Editing a helical minibinder against a Mut7-C RNAse domain-containing protein

The target, a Mut7-C RNAse domain-containing protein from Methanomicrobiales, was represented by this sequence: MSPRSTEQSPRRFLTDRMLGTLTRYLRFMGYDTMSANSLSPGNTREDTLLLDIASKDDRILLTRDRELARRGGAQAVYIASEDVMEQVRQVAPASGSSSPGSG

The starting design was an 81-residue minibinder: MDEFFKIFEEFLRAYLEVVKELSKLKDEKSERFIRTLKEGYEEMKEFKKQMKKNGVNKEEAKLLKEFFKEFLKNVKDFLKN

Co-folded model of the target and the binder:
């Protein structure tokens, strides 16, 4: 009865509506990425819906909304940069890093 | 810019070859990964269409090689586990 000690599944993502270009690139790199753009616009409870989907579907929520990221805790990553290259580096670890930079 | 699209075609060809080889694996974990890669391929084709229609964005063009390297790393990591 040994726990699996080194097994890791590829990360799966959920992106907010402001991260469309990041979504394209994550999918190109082979990451399973869902976009909030597939949801009906104007939902006043969209933030809660995104957090629920991320948790239940085991996806990391990527968002430009600092408060939404805070609500998501370990299930969310705040994407501060407007530069898509920096966004990709933050979430797609070429070096295997799991520590996104501040900022 | 004709050189850029030649490189893009090489990436598409290499990408499909990797998917073809992975498709020999039949377990559920592999099938899920392959489905994800096929979706990425379709995104890449759409990306190419948009560049031909709207013109090549130089920042996005510079990222293509980086994205292909990350794709290869993800395949390597998948096969290692």
């Amino acid at each position: 009865m040994s726990p699996r000690s080194t097994e890791q599944s590829p990360r799966r993502f959920l992106t907010d509506r402001m991260l469309g270009t990041l979504t394209r690139y994550l999918r190109f790199m082979g990451y399973d990425t869902m976009s909030a753009n597939s949801l009906s616009p104007g939902n006043t409870r969209e933030d809660t819906l995104l957090l629920d989907i991320a948790s239940k579907d085991d996806r990391i929520l990527l968002t430009r909304d600092r408060e939404l990221a805070r609500r998501g805790g370990a299930q969310a990553v705040y994407i501060a940069s407007e530069d898509v290259m920096e966004q990709v580096r933050q979430v797609a670890p070429a070096s295997g890093s799991s520590s996104p930079g501040s900022g | 810019m004709d050189e850029f699209f030649k490189i893009f075609e090489e990436f598409l060809r290499a990408y499909l070859e990797v998917v073809k080889e992975l498709s020999k694996l039949k377990d559920e974990k592999s099938e899920r990964f392959i489905r994800t890669l096929k979706e990425g391929y379709e995104e890449m084709k759409e990306f190419k269409k948009q560049m031909k229609k709207n013109g090549v964005n130089k920042e996005e063009a510079k990222l293509l090689k980086e994205f292909f390297k990350e794709f290869l790393k993800n395949v390597k990591d998948f096969l290692k586990n």

The target's site included a helical stretch bearing Arg24, Tyr25, Arg27, Phe28 and Met29, the following loop of Gly30, Tyr31 and Asp32, and nearby Val84, Met85 and Val88. The binder met this mix of nonpolar and charged groups mainly with its second and third helices. All structures and binding effects described here were computed, not measured in a laboratory. Each variant was made from the current lead, the best design up to that point.

The first variant put valine in place of Gly40, glutamine in place of Glu43 and asparagine in place of Phe67, and was predicted to bind far worse than the starting design. Glu43, on the second helix, had formed a salt bridge with target Arg27, while Phe67, on the third, had covered target Tyr25, Phe28, Met29 and Val88. No reliable binding arrangement emerged. Losing a charge and a broad nonpolar contact together may have been too costly.

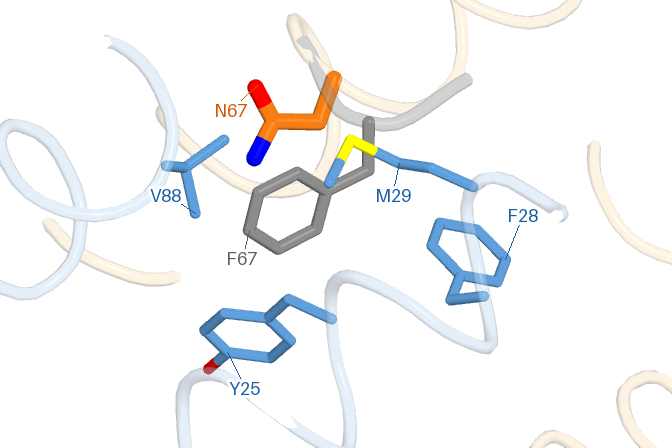
Asparagine (orange) in place of Phe67 (gray), overlaid on the earlier pose with target Tyr25, Phe28, Met29 and Val88 (blue). Each close-up shows one of several predicted models, with close polar atoms joined by dashes; the text counts only contacts that most of the models share.

With valine in place of Glu60, arginine in place of Leu64 and glutamine in place of Asn81, the predicted effect was negative. Glu60, on the third helix, had hydrogen-bonded to target Tyr25, which a valine side chain cannot do. The other two positions had made little contact. The variant's placement was uncertain, so the lost bond was only a possible cause.

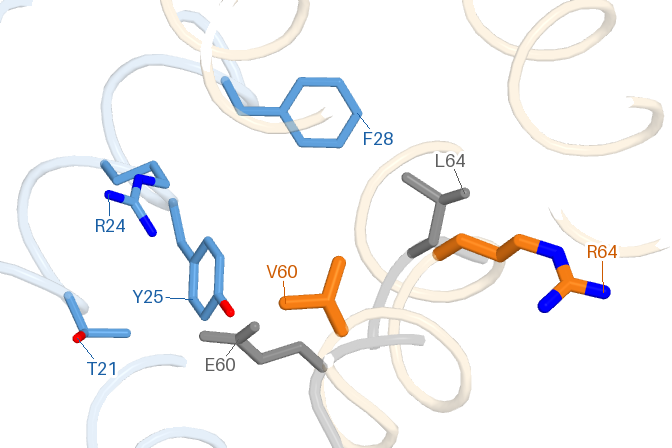
Valine in place of Glu60 and arginine in place of Leu64, overlaid on the earlier pose near target Arg24, Tyr25 and Phe28.

Aspartate in place of Glu43 was predicted to bind better. The acid, shorter by one carbon, kept the salt bridge to target Arg27 and also rested against target Arg24. Elsewhere, binder Phe11, Arg32 and Phe33 gained contacts with target Phe28, Asp57 and Asp32, respectively, while a few others lapsed. The shorter side chain may have let the second helix settle more favorably. This variant became the current lead.

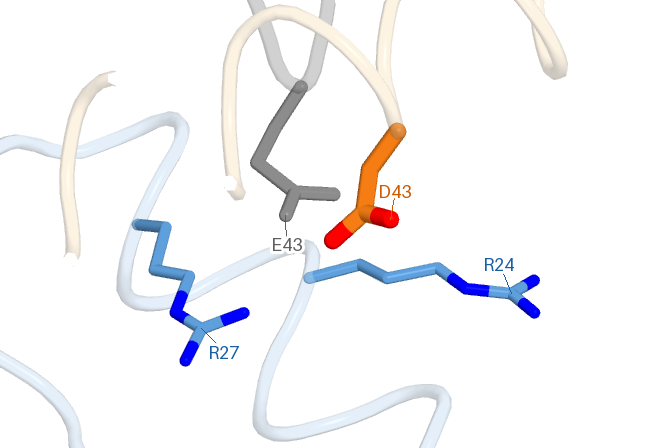
Aspartate in place of Glu43, with target Arg24 and Arg27.

Arginine in place of Lys73 had a negative predicted effect. The lysine, on the third helix, had lain against target Ser95, which arginine only grazed. Binder Phe11 and Leu64 also lost contact with target Phe28. Since the charge was unchanged, arginine's broader tip was a plausible cause.

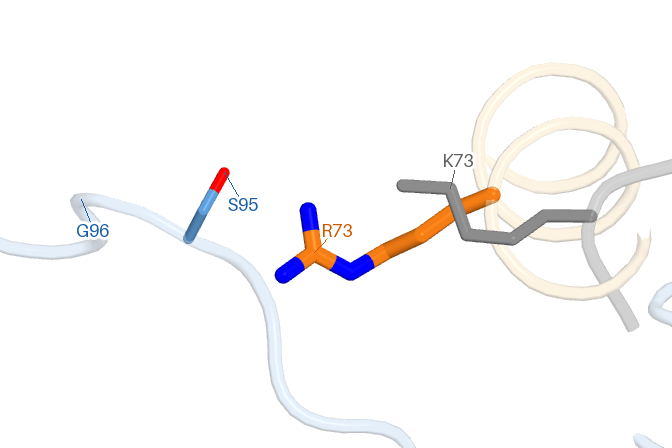
Arginine in place of Lys73, with target Ser95 and Gly96.

A variant with leucine in place of Tyr15, serine in place of Lys73 and tyrosine in place of Lys80 was predicted to bind far worse. Tyr15 had reached from the first helix to touch target Phe28 and hydrogen-bond to the backbone of target Arg27. Leucine lacks the hydroxyl for that bond, and serine might fall short of target Ser95, but there was no dependable model of the complex to check either idea.

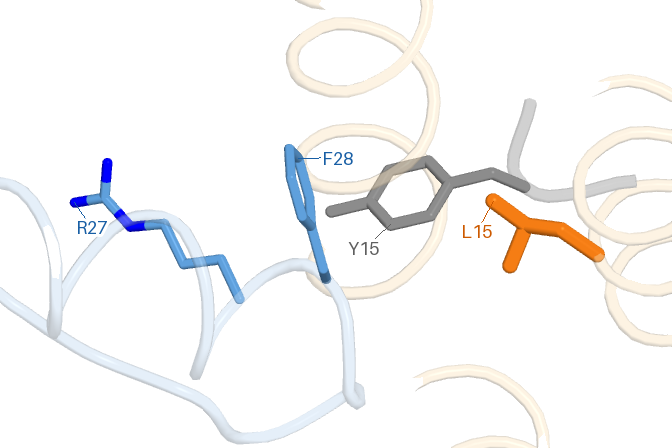
Leucine in place of Tyr15, with target Arg27 and Phe28.

For alanine in place of Phe33, leucine in place of Phe47 and tyrosine in place of Phe71, the predicted effect was strongly negative. Between them, these rings had covered target Phe28, Met29, Gly30 and Asp32. The variant had no clear placement. Shrinking two side chains and adding a hydroxyl to the third probably disturbed that packing, though their shares could not be separated.

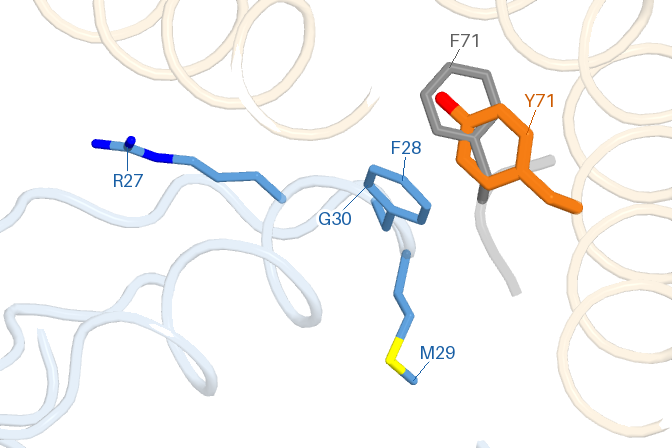
Tyrosine in place of Phe71, overlaid on the earlier pose near target Phe28, Met29 and Gly30.

Leucine in place of Phe33, asparagine in place of Asp77 and histidine in place of Asn81 gave a variant predicted to bind far worse. Phe33 had rested on target Gly30 and Asp32, while the other two, toward the binder's end, had touched target Pro10 and Ser9. With no trustworthy pose, the cause remained open.

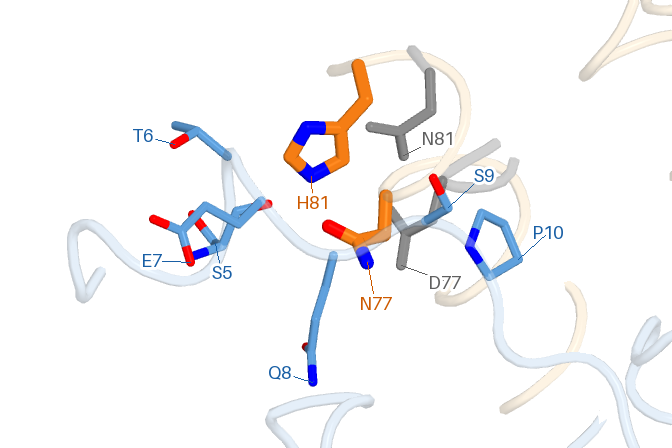
Histidine in place of Asn81 and asparagine in place of Asp77, with target Ser5 through Pro10.

With phenylalanine in place of Leu63, the design was predicted to bind worse. Both side chains reached from the third helix to target Met85, but binder Phe11 lost target Phe28, and binder Arg32 lost its salt bridge to target Asp57. A new contact between binder Thr36 and target Asp32 apparently did not compensate. The rigid ring may have fitted at the expense of contacts elsewhere.

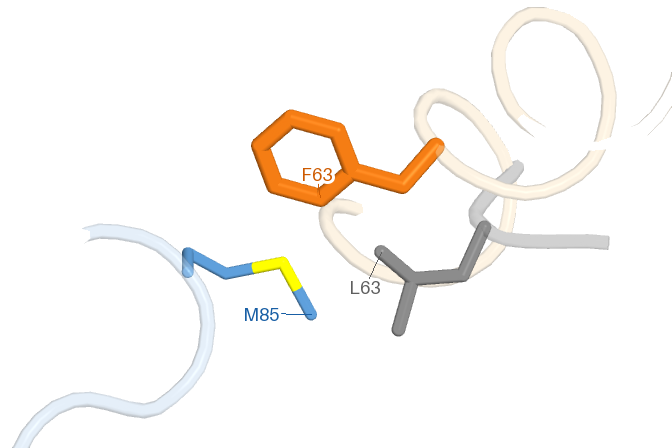
Phenylalanine in place of Leu63, with target Met85.

Lysine in place of Arg32, aspartate in place of Thr36 and tyrosine in place of Leu64 together had a large negative predicted effect. Binder Arg32 had paired with target Asp57, Thr36 had hydrogen-bonded to target Asp32, and Leu64 had touched target Phe28. The variant could not be positioned reliably. One possible reason was repulsion between the new aspartate and target Asp32.

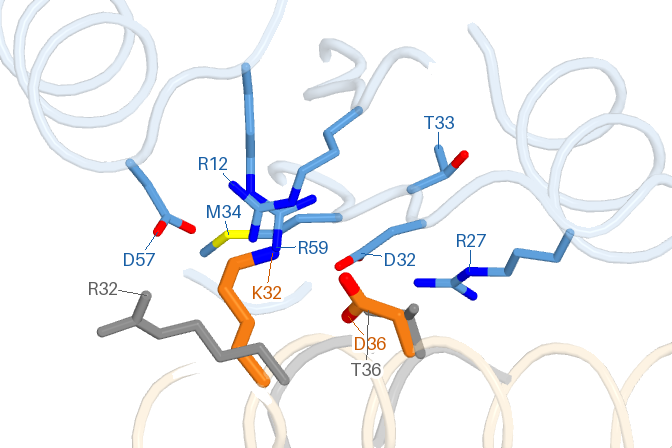
Aspartate in place of Thr36 and lysine in place of Arg32, overlaid on the earlier pose near target Arg12, Asp32 and Asp57.

A variant combining tyrosine in place of Gly40, lysine in place of Glu70 and histidine in place of Lys80 was predicted to bind far worse. Gly40, on the second helix, had just brushed target Arg27 and Phe28, and Glu70 had lain against target Met29. No convincing pose was found. Both variants that enlarged Gly40 fared badly, suggesting little room there, although each carried other edits.

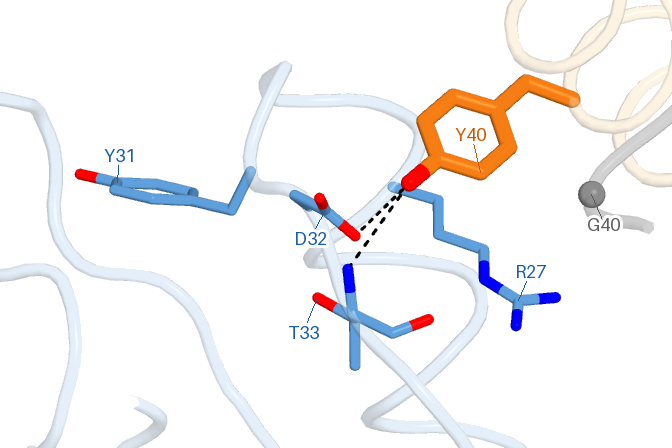
Tyrosine in place of Gly40, with target Arg27, Tyr31, Asp32 and Thr33.

For isoleucine in place of Phe71, the predicted effect was strongly negative. This third-helix residue had spanned target Phe28, Met29 and Gly30, with a hydrogen bond between its backbone and that of Met29. This edit alone left the binding arrangement unresolved. Isoleucine is also hydrophobic, so the ring's flat shape and reach probably mattered.

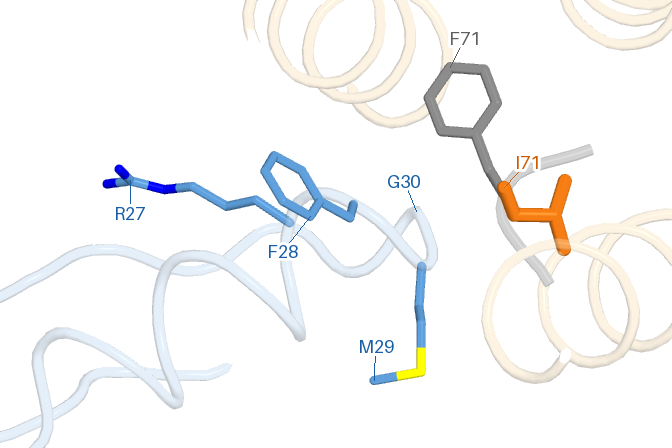
Isoleucine in place of Phe71, with target Phe28, Met29 and Gly30.

Tyrosine in place of Arg32 was predicted to bind far worse. The arginine, on the second helix, had sat near the like charge of target Arg12 but formed a salt bridge with target Asp57. The variant had no reliable placement, and removing the charge may have sacrificed more attraction than it relieved repulsion.

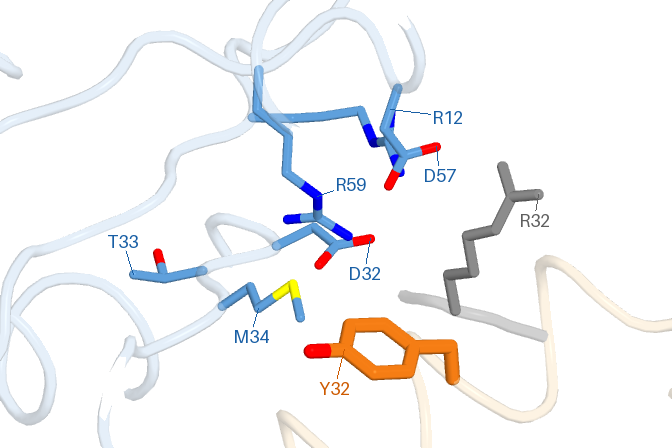
Tyrosine in place of binder Arg32, with target Arg12, Asp32 and Asp57.

Leucine in place of Met44, arginine in place of Lys52 and methionine in place of Leu63 had a positive predicted effect. Leu44 kept the contact with target Phe28, and position 52 had no lasting contact before or after. Met63 touched target Tyr25 as well as Met85, suggesting that a flexible chain suited this spot better than leucine or phenylalanine, though that edit was not tested alone. All three edits joined Asp43 in the current lead.

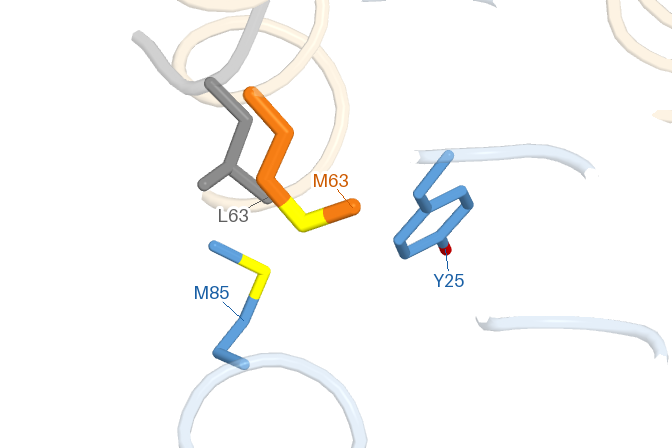
Methionine in place of Leu63, with target Tyr25 and Met85.

With tyrosine in place of Phe11, tyrosine in place of Glu70 and aspartate in place of Asn74, the design was predicted to bind far worse. The original residues had touched target Phe28, Met29 and Tyr31, respectively, and Asn74 had hydrogen-bonded to the backbone of target Met29. Aspartate lacks asparagine's hydrogen-bond donor, which might have contributed, but the modelled complex was too uncertain to tell.

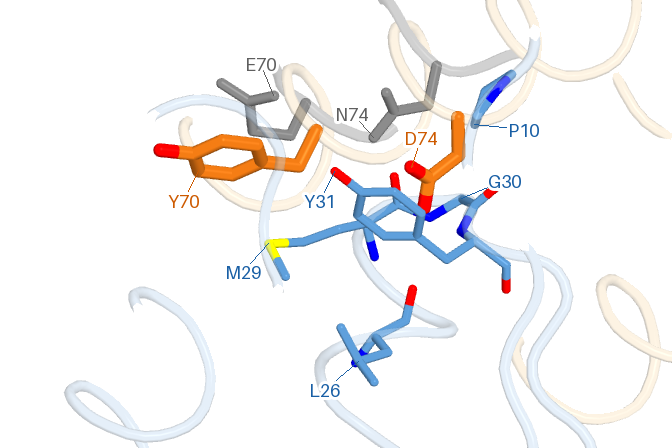
Aspartate in place of Asn74 and tyrosine in place of Glu70, overlaid on the earlier pose near target Met29, Gly30 and Tyr31.

Leucine in place of Glu39, tyrosine in place of Phe47 and leucine in place of Phe67 produced a large negative predicted effect. Glu39 had formed a salt bridge with target Arg27, and both rings had pressed against target Phe28. No clear pose emerged. Leucine cannot pair with arginine, so the missing acid was one candidate cause, alongside altered packing.

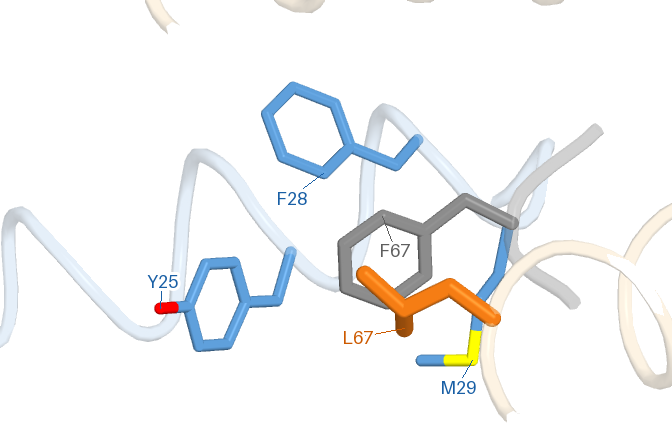
Leucine in place of Phe67, with target Tyr25, Phe28 and Met29.

A variant with leucine in place of Ile7, serine in place of Phe67 and isoleucine in place of Glu70 was predicted to bind better. Position 7 stayed out of the interface. Ser67 kept only target Met29 among the ring's former partners, and Ile70 offered that same methionine a nonpolar neighbor instead of an acid. The binder shifted: its Tyr15 gained a hydrogen bond to the backbone of target Phe28 and its Met63 reached target Val84, while its Phe33 and Phe71 lost some contacts. The smaller residue at 67 may have allowed this repositioning, but no single edit could be credited. All three were carried into the current lead.

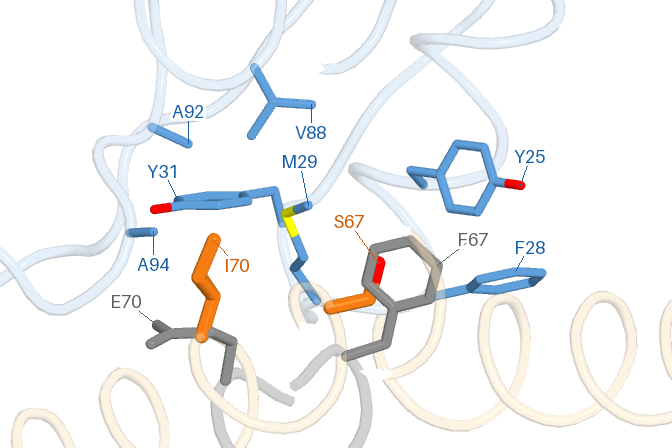
Isoleucine in place of Glu70 and serine in place of Phe67, with target Tyr25, Phe28, Met29 and Tyr31.

Tryptophan in place of Lys62 was predicted to bind about equally well. The lysine, on the third helix, had scarcely reached target Met85, whereas tryptophan lay against it. The added contact brought no clear benefit, and the edit was not kept.

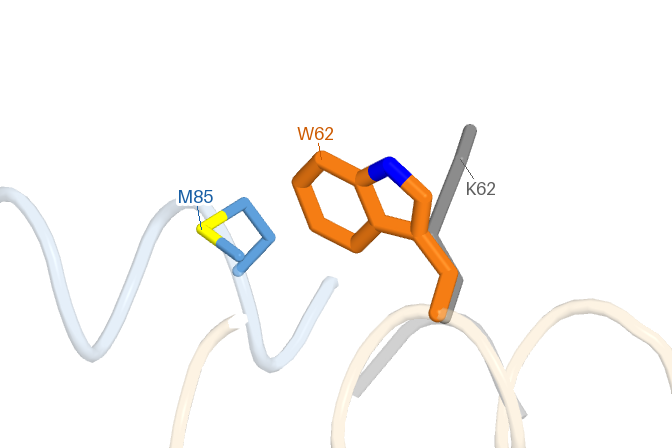
Tryptophan in place of Lys62, with target Met85.

With tryptophan in place of Leu44, methionine in place of Phe47 and glutamate in place of Lys73, the predicted effect was strongly negative. Trp44 still touched target Phe28, and Glu73 still touched target Ser95. Met47 kept target Arg24 and Tyr25 but lost Phe28, which binder Phe11 also lost. The bulky tryptophan may have crowded its neighbors away from that ring.

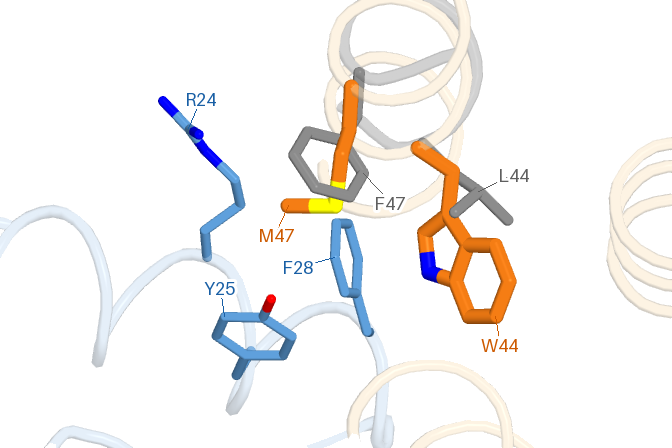
Methionine in place of Phe47 and tryptophan in place of Leu44, with target Arg24, Tyr25 and Phe28.

Serine in place of Thr36 was predicted to bind worse. It kept the contact with target Asp32 and added hydrogen bonds to the backbone of target Tyr31 and Thr33, while binder Phe33 and Phe71 regained contacts. However, binder Tyr15 lost its bond to target Phe28, and binder Met63 and Ser67 lost target Val84 and Met29, respectively. Removing threonine's methyl group may have drawn the binder toward the loop at a cost elsewhere. Threonine was retained.

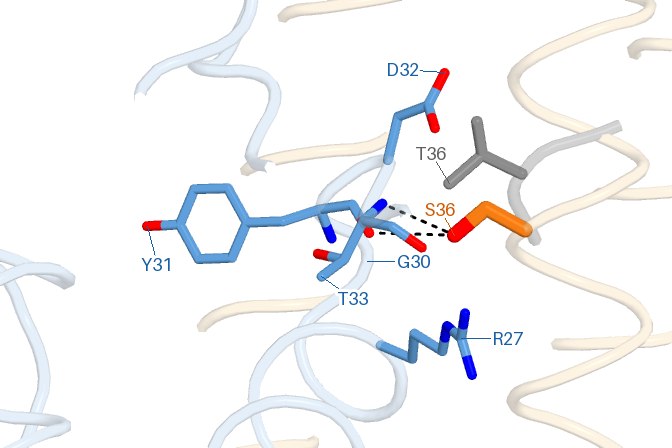
Serine in place of Thr36, with target Tyr31, Asp32 and Thr33.

The best design overall carried Leu7, Asp43, Leu44, Arg52, Met63, Ser67 and Ile70, and was predicted to bind far better than the start, with a confidently modelled interface. Its sequence was: MDEFFKLFEEFLRAYLEVVKELSKLKDEKSERFIRTLKEGYEDLKEFKKQMRKNGVNKEEAKMLKESFKIFLKNVKDFLKN

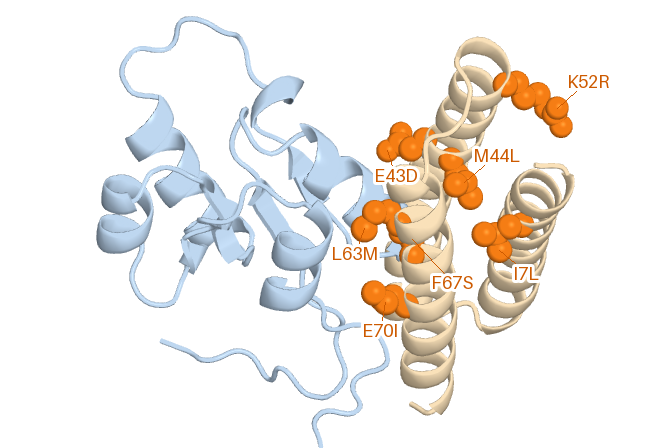
The final complex, with the target pale blue, the binder pale orange and side chains that differ from the start as orange spheres.

The predictions favored a binder that surrounded target Phe28 and Met29 with well-fitted, mostly nonpolar side chains. Binder Phe11, Leu44 and Phe47 met the former, and Ser67, Ile70 and Phe71 met the latter, while flexible Met63 spanned target Tyr25, Val84 and Met85. Around this patch, they favored acids at binder positions 39 and 43 facing target Arg27, with aspartate preferred at 43, and side chains able to hydrogen-bond to the target's backbone, as Tyr15 and Asn74 did.

Single edits argued for keeping binder Phe71 and Arg32 above all, and against phenylalanine at 63, arginine at 73 and serine at 36. Combined edits cautioned, less conclusively, against bulk at 40 and 44 and against acids at 36 and 74. An added local contact was not enough to improve predicted binding, so each side chain had to be judged by the fit of the whole interface.